Shaping a minibinder against molybdopterin synthase

The binder covers a mixed surface on the catalytic subunit of molybdopterin synthase from Bacillales. Helices, strands and loops all contribute, presenting aromatic and aliphatic side chains, charged groups, and backbone atoms available for hydrogen bonding. Every structure and every effect on binding described here is predicted by computation, not measured.

The target sequence is: MNCEITRDPIKIEEVYQKVVRREAGAVTTFIGTVRELTHGKKTLYLEYEAYEAMAVKKLEQIIAEMKERWPGVQAAISHRIGRLEISDIAVAIAVSSPHRPEAYEANRYAIERIKEIVPIWKKEHWEDGEEWIGNQQGTKEYADGKPEEADLNE

The starting minibinder, 91 residues long, is: DKESERLLRQLEQVAERLMKLMKQLNAIEAKGKKRSPADKKELKRLDDLFEKEINKFIEIQRKLKKRHPNFANPYMQNYDDPDGSYLLRKR

Predicted complex (target, then binder):
Amino acid sequence: MNCEITRDPIKIEEVYQKVVRREAGAVTTFIGTVRELTHGKKTLYLEYEAYEAMAVKKLEQIIAEMKERWPGVQAAISHRIGRLEISDIAVAIAVSSPHRPEAYEANRYAIERIKEIVPIWKKEHWEDGEEWIGNQQGTKEYADGKPEEADLNE
Amino acid sequence: DKESERLLRQLEQVAERLMKLMKQLNAIEAKGKKRSPADKKELKRLDDLFEKEINKFIEIQRKLKKRHPNFANPYMQNYDDPDGSYLLRKR
């Protein structure tokens, strides 16, 4: 299986090894990490939630799309859920191909598609105990998901 | 504008349904070996419904990104998006 949703720390070497092939002279990796956000407050940690079966299904769809568009690539995707601290790895994408252009192109495609279709929800926990799910209206957890009209103005 | 406001309300409504479905699905899956035949049937039903709802959610997101290229969907993960851009502020 070349994709997974896991509650364990992501082992980059294992993700990389899934795409190593004799025919591939290039491997690219994208590593998405939890970064400190400055919404006027410091993020202490993130929590990701998912319906894992559907998230895996969408990851499999993305890999299939990549293989169709770049027949010579191999891809592996691991996404972590649960509680993550600042700098923890949230996602790792490895792509191999005979030559480097496809490895870069397919990897970029993968991360953009993950952001578009993979249903993993996040909740931010800030230094003052507030929690965010989705918008930056901040409560201890996602309350009703409704942004204020004022917060929707540009 | 009014269309962007409508899309944001629709996104919110679908997000609320998806989160409710996710909790129901995860509760059944947490039973593991203790799942009854009725639990398995309900899991399938909710899984199909979740898939229908997530497809609606993705389409609304597509429309919002088309109108606002910097739109970051606040309900889904964005690893490298700018701070404070998860929810569109609209006129």

The binder's first two helices lie against target Y51, M54, P119 and W121, and a loop after them reaches toward target H79 and K115. Each candidate is compared with the parent sequence, meaning the best design so far.

Candidate 1 carries D83E/K90N, and its predicted affinity is about the same. In the binder's loop, D83 forms a salt bridge with target R35 and hydrogen bonds with target T38. The longer glutamate keeps the charge but holds neither partner, while binder position 90 has no lasting contact either way. The binder shifts, bringing its Y79 against target F30, which may offset the loss. The parent stays.

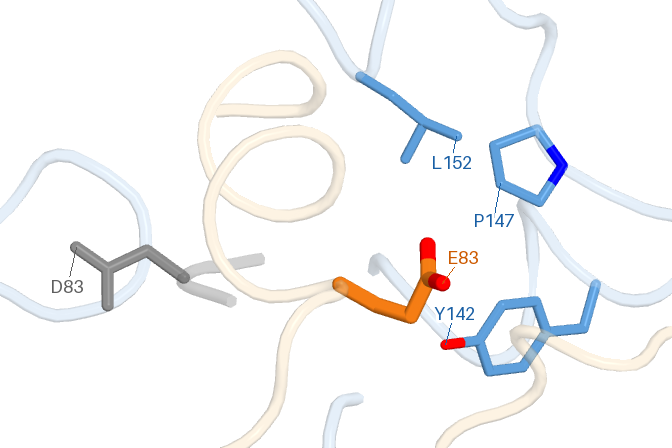
D83E near target Y142, P147 and L152, with the old binder laid onto the new pose; the old side chain is gray, the new one orange and target residues blue. Only one of the repeated predictions is pictured each time, with dashes for its possible hydrogen bonds; a bond that most other predictions lack is treated as absent in the text.

Candidate 2, D47E/M76W, has far higher predicted affinity. On binder helix 2, E47 touches and hydrogen bonds to target Y51 just as aspartate does. In the loop, methionine at 76 meets only target I117 and V118, whereas tryptophan also covers E116, P119 and W121. The adjusted pose adds salt bridges from binder K23 to target E49 and binder E51 to target K58, plus a backbone hydrogen bond between binder Y75 and target K122. The broad indole ring is the likelier cause, although this pair alone cannot establish that. Both mutations enter the parent sequence.

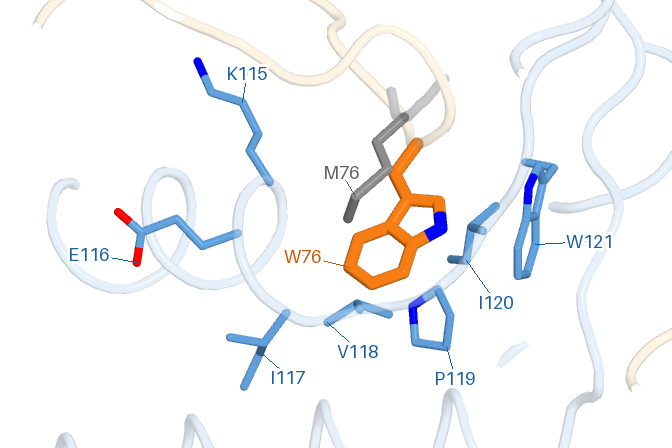
M76W beside the target stretch from K115 to W121.

With N26Y/E51P, candidate 3, predicted affinity is far lower. Tyrosine at 26 on binder helix 1 keeps the hydrogen bond to the backbone of target A50, but leans on A50 instead of Y51. Proline at binder position 51 still touches target M54 but gives up the salt bridges to K57 and K58. Proline also lacks the amide hydrogen a helix uses, so it may distort helix 2. The two effects cannot be separated, and neither mutation is kept.

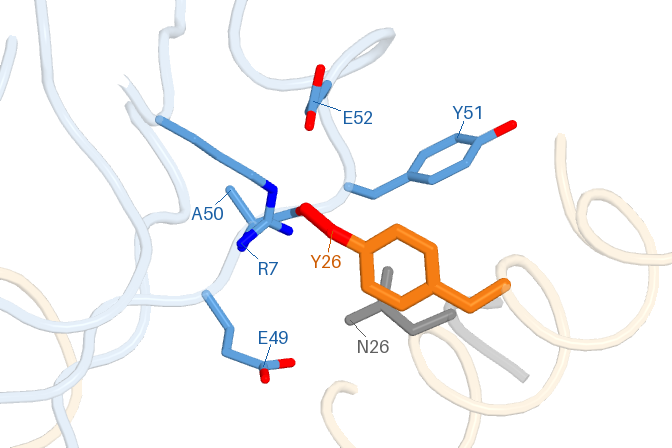
N26Y with target E49, A50, Y51 and E52.

Candidate 4 makes the reversion W76M, and predicted affinity drops far below the parent's. Of the target stretch under the tryptophan, methionine reaches only V118, and binder Q77 loses its hydrogen bond to that residue's backbone. Because binder E47 remains, this comparison isolates position 76. A large, flat ring appears to fit here much better than a slim, flexible chain, and W76 stays.

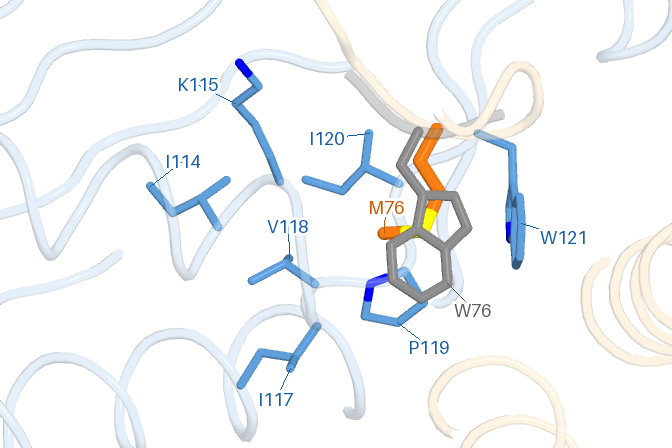
W76M with target I117, V118, P119 and W121.

Candidate 5 is F50Y, for which predicted affinity is higher. The phenylalanine on binder helix 2 sits among target Y51, M54, P119 and W121. Tyrosine keeps its ring against Y51, M54 and P119 and makes a hydrogen bond to W121. Adding a polar bond while preserving most of the packing plausibly explains the gain, even though binder D81 loses its salt bridge to target K115. Y50 joins the parent sequence.

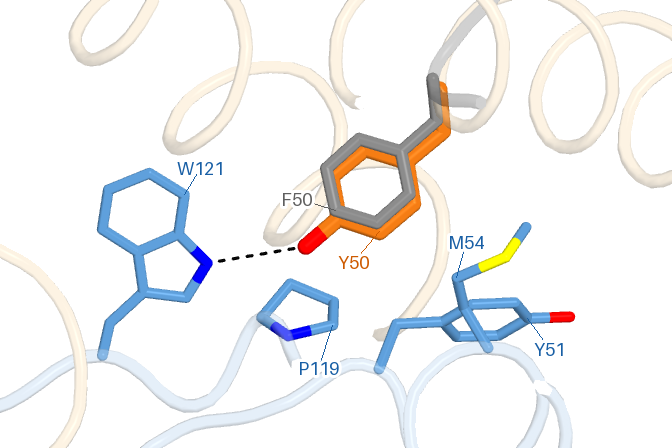
F50Y among target Y51, M54, P119 and W121.

For candidate 6, L8G/Y75L, predicted affinity is lower. In the binder's loop, Y75 rests on target W121, G134 and N135. Leucine retains W121 and the backbone bond to target K122, but trades G134 and N135 for I133. Binder position 8 has no stable contact before or after, though glycine could loosen helix 1. Either change might be responsible, and both are dropped.

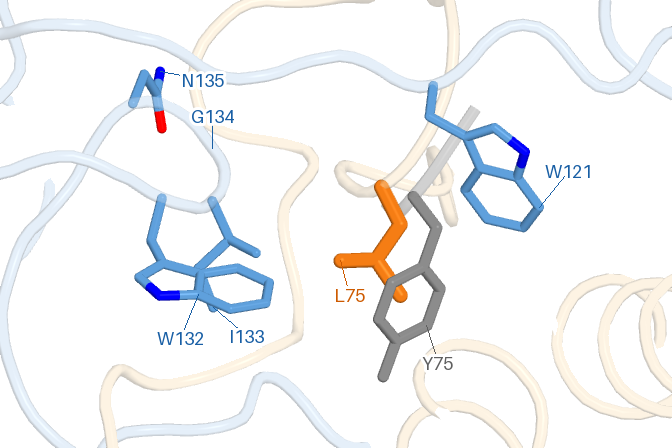
Y75L near target W121, I133, G134 and N135.

Candidate 7, Y86F, leaves predicted affinity essentially unchanged. Although Y86 on binder helix 3 touches the target in the starting design, it has no persistent partner in the current parent, and neither does phenylalanine. The hydroxyl seems to contribute little, and the parent is retained.

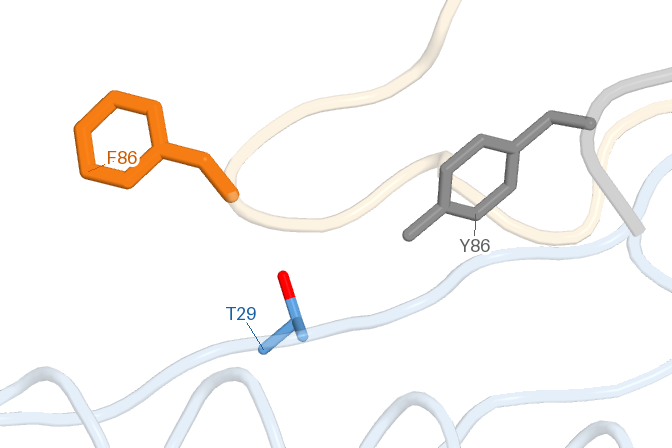
Y86F and target T29, with the old binder superimposed on the new pose.

Candidate 8 introduces N55Q, with about the same predicted affinity. Either amide on binder helix 2 only grazes target K58, so the extra methylene secures nothing there. A salt bridge appears between binder R62 and target E116 without evident benefit. The mutation is not adopted.

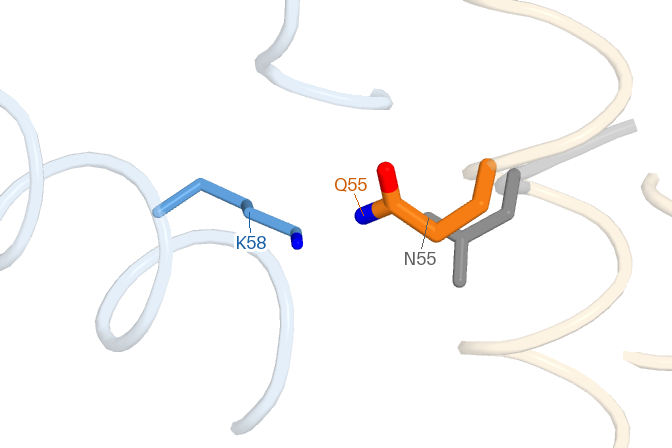
N55Q beside target K58.

In candidate 9, M19I, predicted affinity holds level. Methionine on binder helix 1 lies against target W121 and I133, while the branched isoleucine meets W121 and G134. Both provide a nonpolar surface for the target's tryptophan, which may be what this position mainly requires. The parent keeps M19.

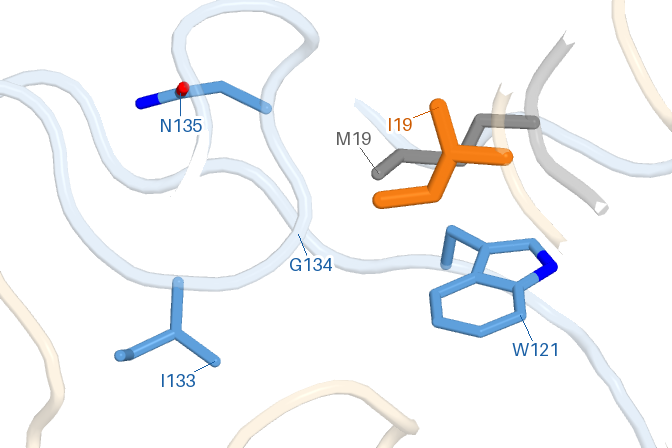
M19I with target W121, I133 and G134.

Candidate 10 combines P74R/Y75L and has lower predicted affinity. Binder P74 touches target G134; arginine instead forms a salt bridge with target E124, but also brings its positive charge near target K122. Binder L75 again keeps target W121 and the backbone bond while losing G134 and N135. Both candidates containing Y75L fare worse, which suggests that the aromatic ring matters, although neither isolates it. The parent stands.

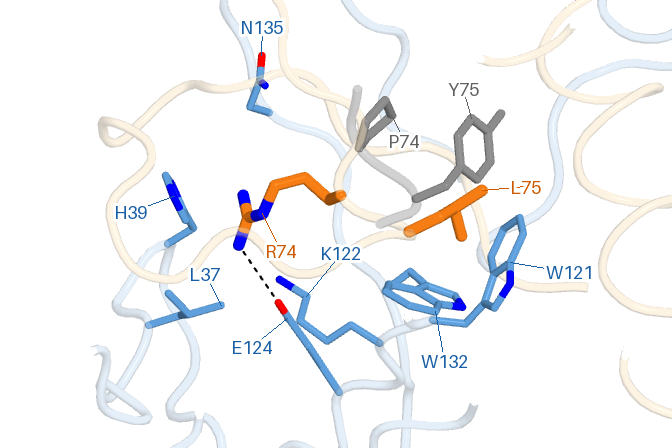
P74R and Y75L near target W121, K122, E124 and N135.

Candidate 11, I54L/D81E, shows no clear change in predicted affinity. On binder helix 2, leucine covers target M54 and P119 as isoleucine does. In the loop, D81 only brushes target F30, whereas E81 forms a salt bridge with target K115 and bonds through its backbone to target R35. The contacts do not explain why these additions bring no gain. Neither mutation is carried forward.

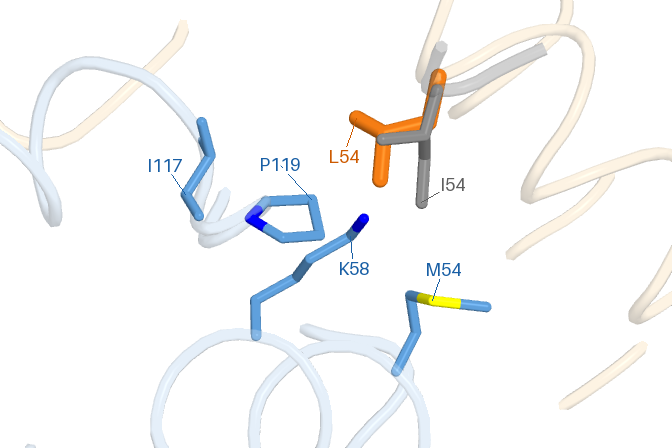
I54L with target M54, K58, I117 and P119.

Candidate 12 carries L18F/E47P, and predicted affinity is far lower. Phenylalanine on binder helix 1 meets target W121, as leucine does. Proline at 47 still touches target Y51 but no longer hydrogen bonds to it, and binder Y50 loses both its contact with target P119 and its bond to W121. Proline may disturb helix 2 a turn away from Y50, or the bulkier F18 may crowd the shared site. The parent is unchanged.

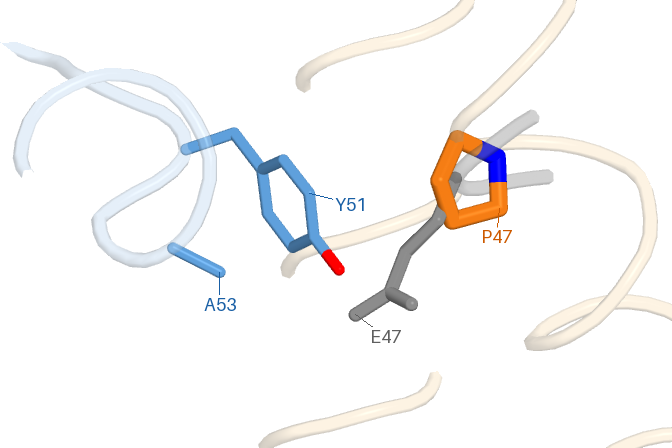
E47P beside target Y51 and A53.

With Q77M, candidate 13, predicted affinity stays close to the parent's. Glutamine in the binder's loop hydrogen bonds to the backbone of target I114, V118 and I120. Methionine loses these bonds but remains against target Y48 and H79 and rests on I120. Nonpolar burial may compensate, as may new salt bridges from binder D81 and D83 to target K115 and R35, respectively. Q77 is retained.

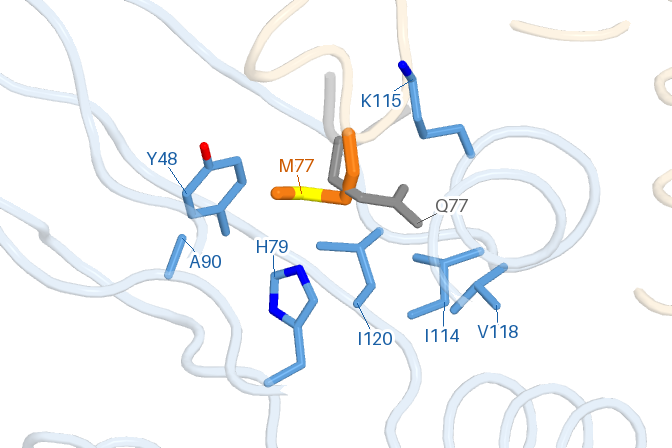
Q77M among target Y48, H79, I114, V118 and I120.

Candidate 14 is L8Y, and predicted affinity is much the same. Leucine at this point on binder helix 1 has no regular partner, while tyrosine reaches target L152, near the end of the chain. Meanwhile binder Y79 leaves target F30. The new peripheral contact may be worth little, or the changes may cancel. The parent keeps L8.

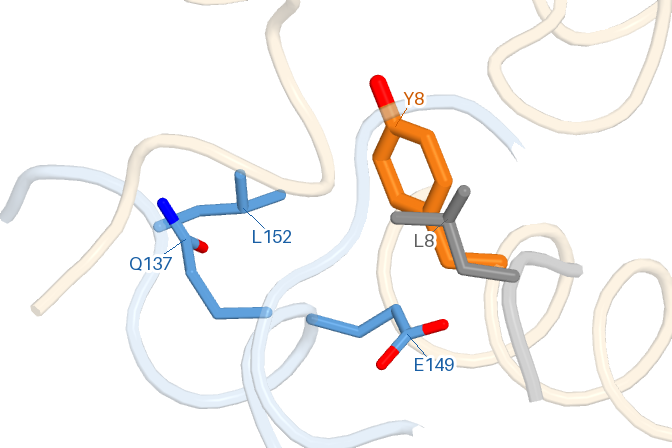
L8Y with target Q137, E149 and L152.

For candidate 15, W76L/D81M, predicted affinity is far lower. Leucine at binder position 76 keeps only target W121, giving up the stretch from E116 to P119. Binder position 81 stays marginal, skimming target R35 instead of F30. Given the result of W76M, loss of the indole is the probable cause, and hydrophobicity alone seems insufficient. Both mutations are set aside.

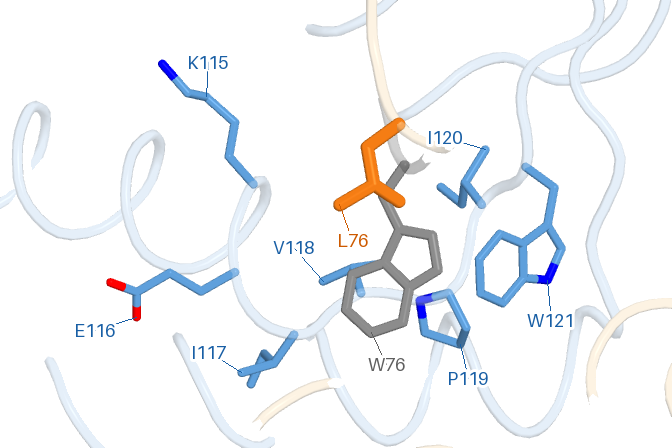
W76L along the target segment from K115 to W121.

Candidate 16, Y86D, makes no appreciable difference to predicted affinity. Neither residue on binder helix 3 holds a contact with the target. That a small acid serves as well as tyrosine or phenylalanine suggests that this position lies outside the working interface. The parent remains.

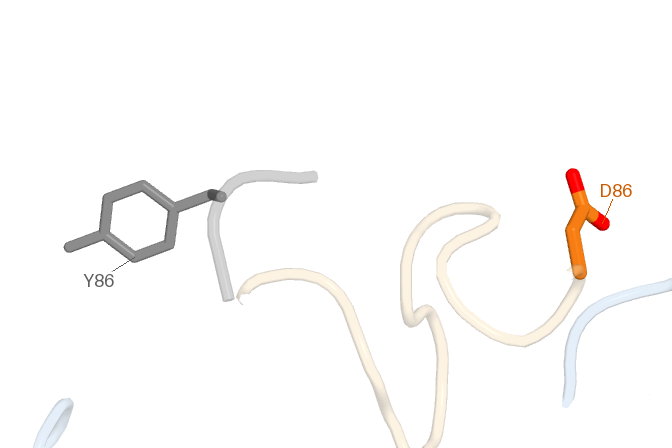
Y86D with the old binder overlaid on the new pose and no target residue near enough to draw.

Candidate 17 pairs L8T/A72W, and predicted affinity is about equal to the parent's. Binder position 8 has no lasting contact with either side chain. In the loop, tryptophan reaches target K115, which alanine does not, and binder D81 regains its salt bridge to that lysine. A ring against a flexible, charged side chain may bury too little to help. Neither mutation is kept.

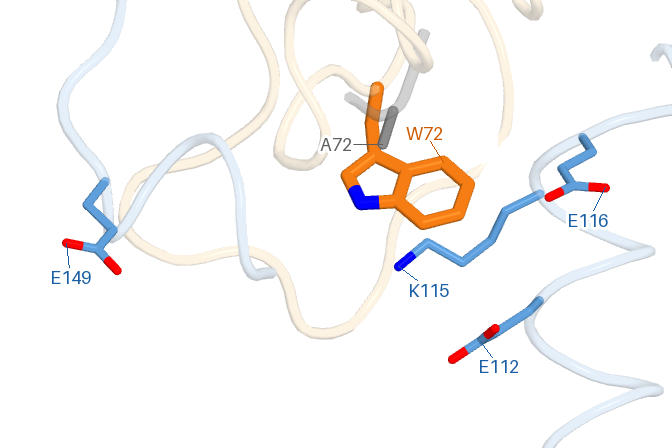
A72W near target E112, K115 and E116.

The best design overall is candidate 5, which differs from the start by D47E/F50Y/M76W. Its predicted affinity is far higher than the starting design's, and its interface is modelled with confidence.

Its sequence is: DKESERLLRQLEQVAERLMKLMKQLNAIEAKGKKRSPADKKELKRLEDLYEKEINKFIEIQRKLKKRHPNFANPYWQNYDDPDGSYLLRKR

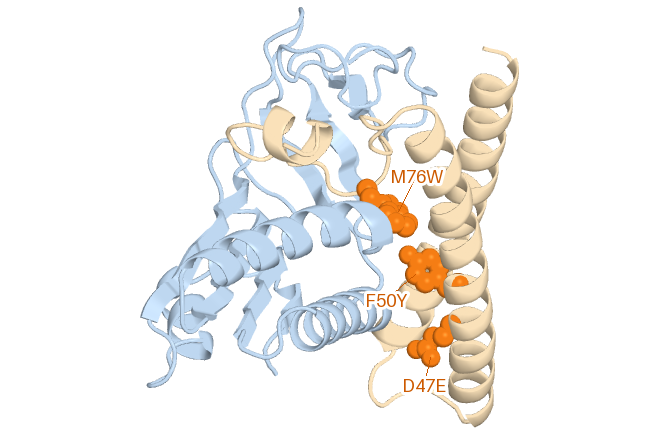
The whole final complex, with the target pale blue, the binder pale orange and the side chains that differ from the start as orange spheres.

The predictions favor a binder that covers target Y51, M54 and the stretch from E116 to W121 with well-placed aromatic rings. The firmest evidence is for tryptophan at binder position 76, spanning that stretch, and tyrosine at 50, combining packing with a hydrogen bond to target W121. Tyrosine at 75 also appears preferred, though it is changed only alongside other residues. Around these, the favored binder has nonpolar side chains at 18, 19, 22 and 54, with some latitude at 19 and 54, and acids at 47 and 51, the first facing target Y51 and the second target K57 and K58.

The predictions disfavor smaller aliphatic side chains at binder position 76, and candidates with proline in helix 2 or leucine at 75. They are largely indifferent to the substitutions tried at 55, 77, 83 and 86, and an extra peripheral contact or salt bridge does not reliably raise predicted affinity.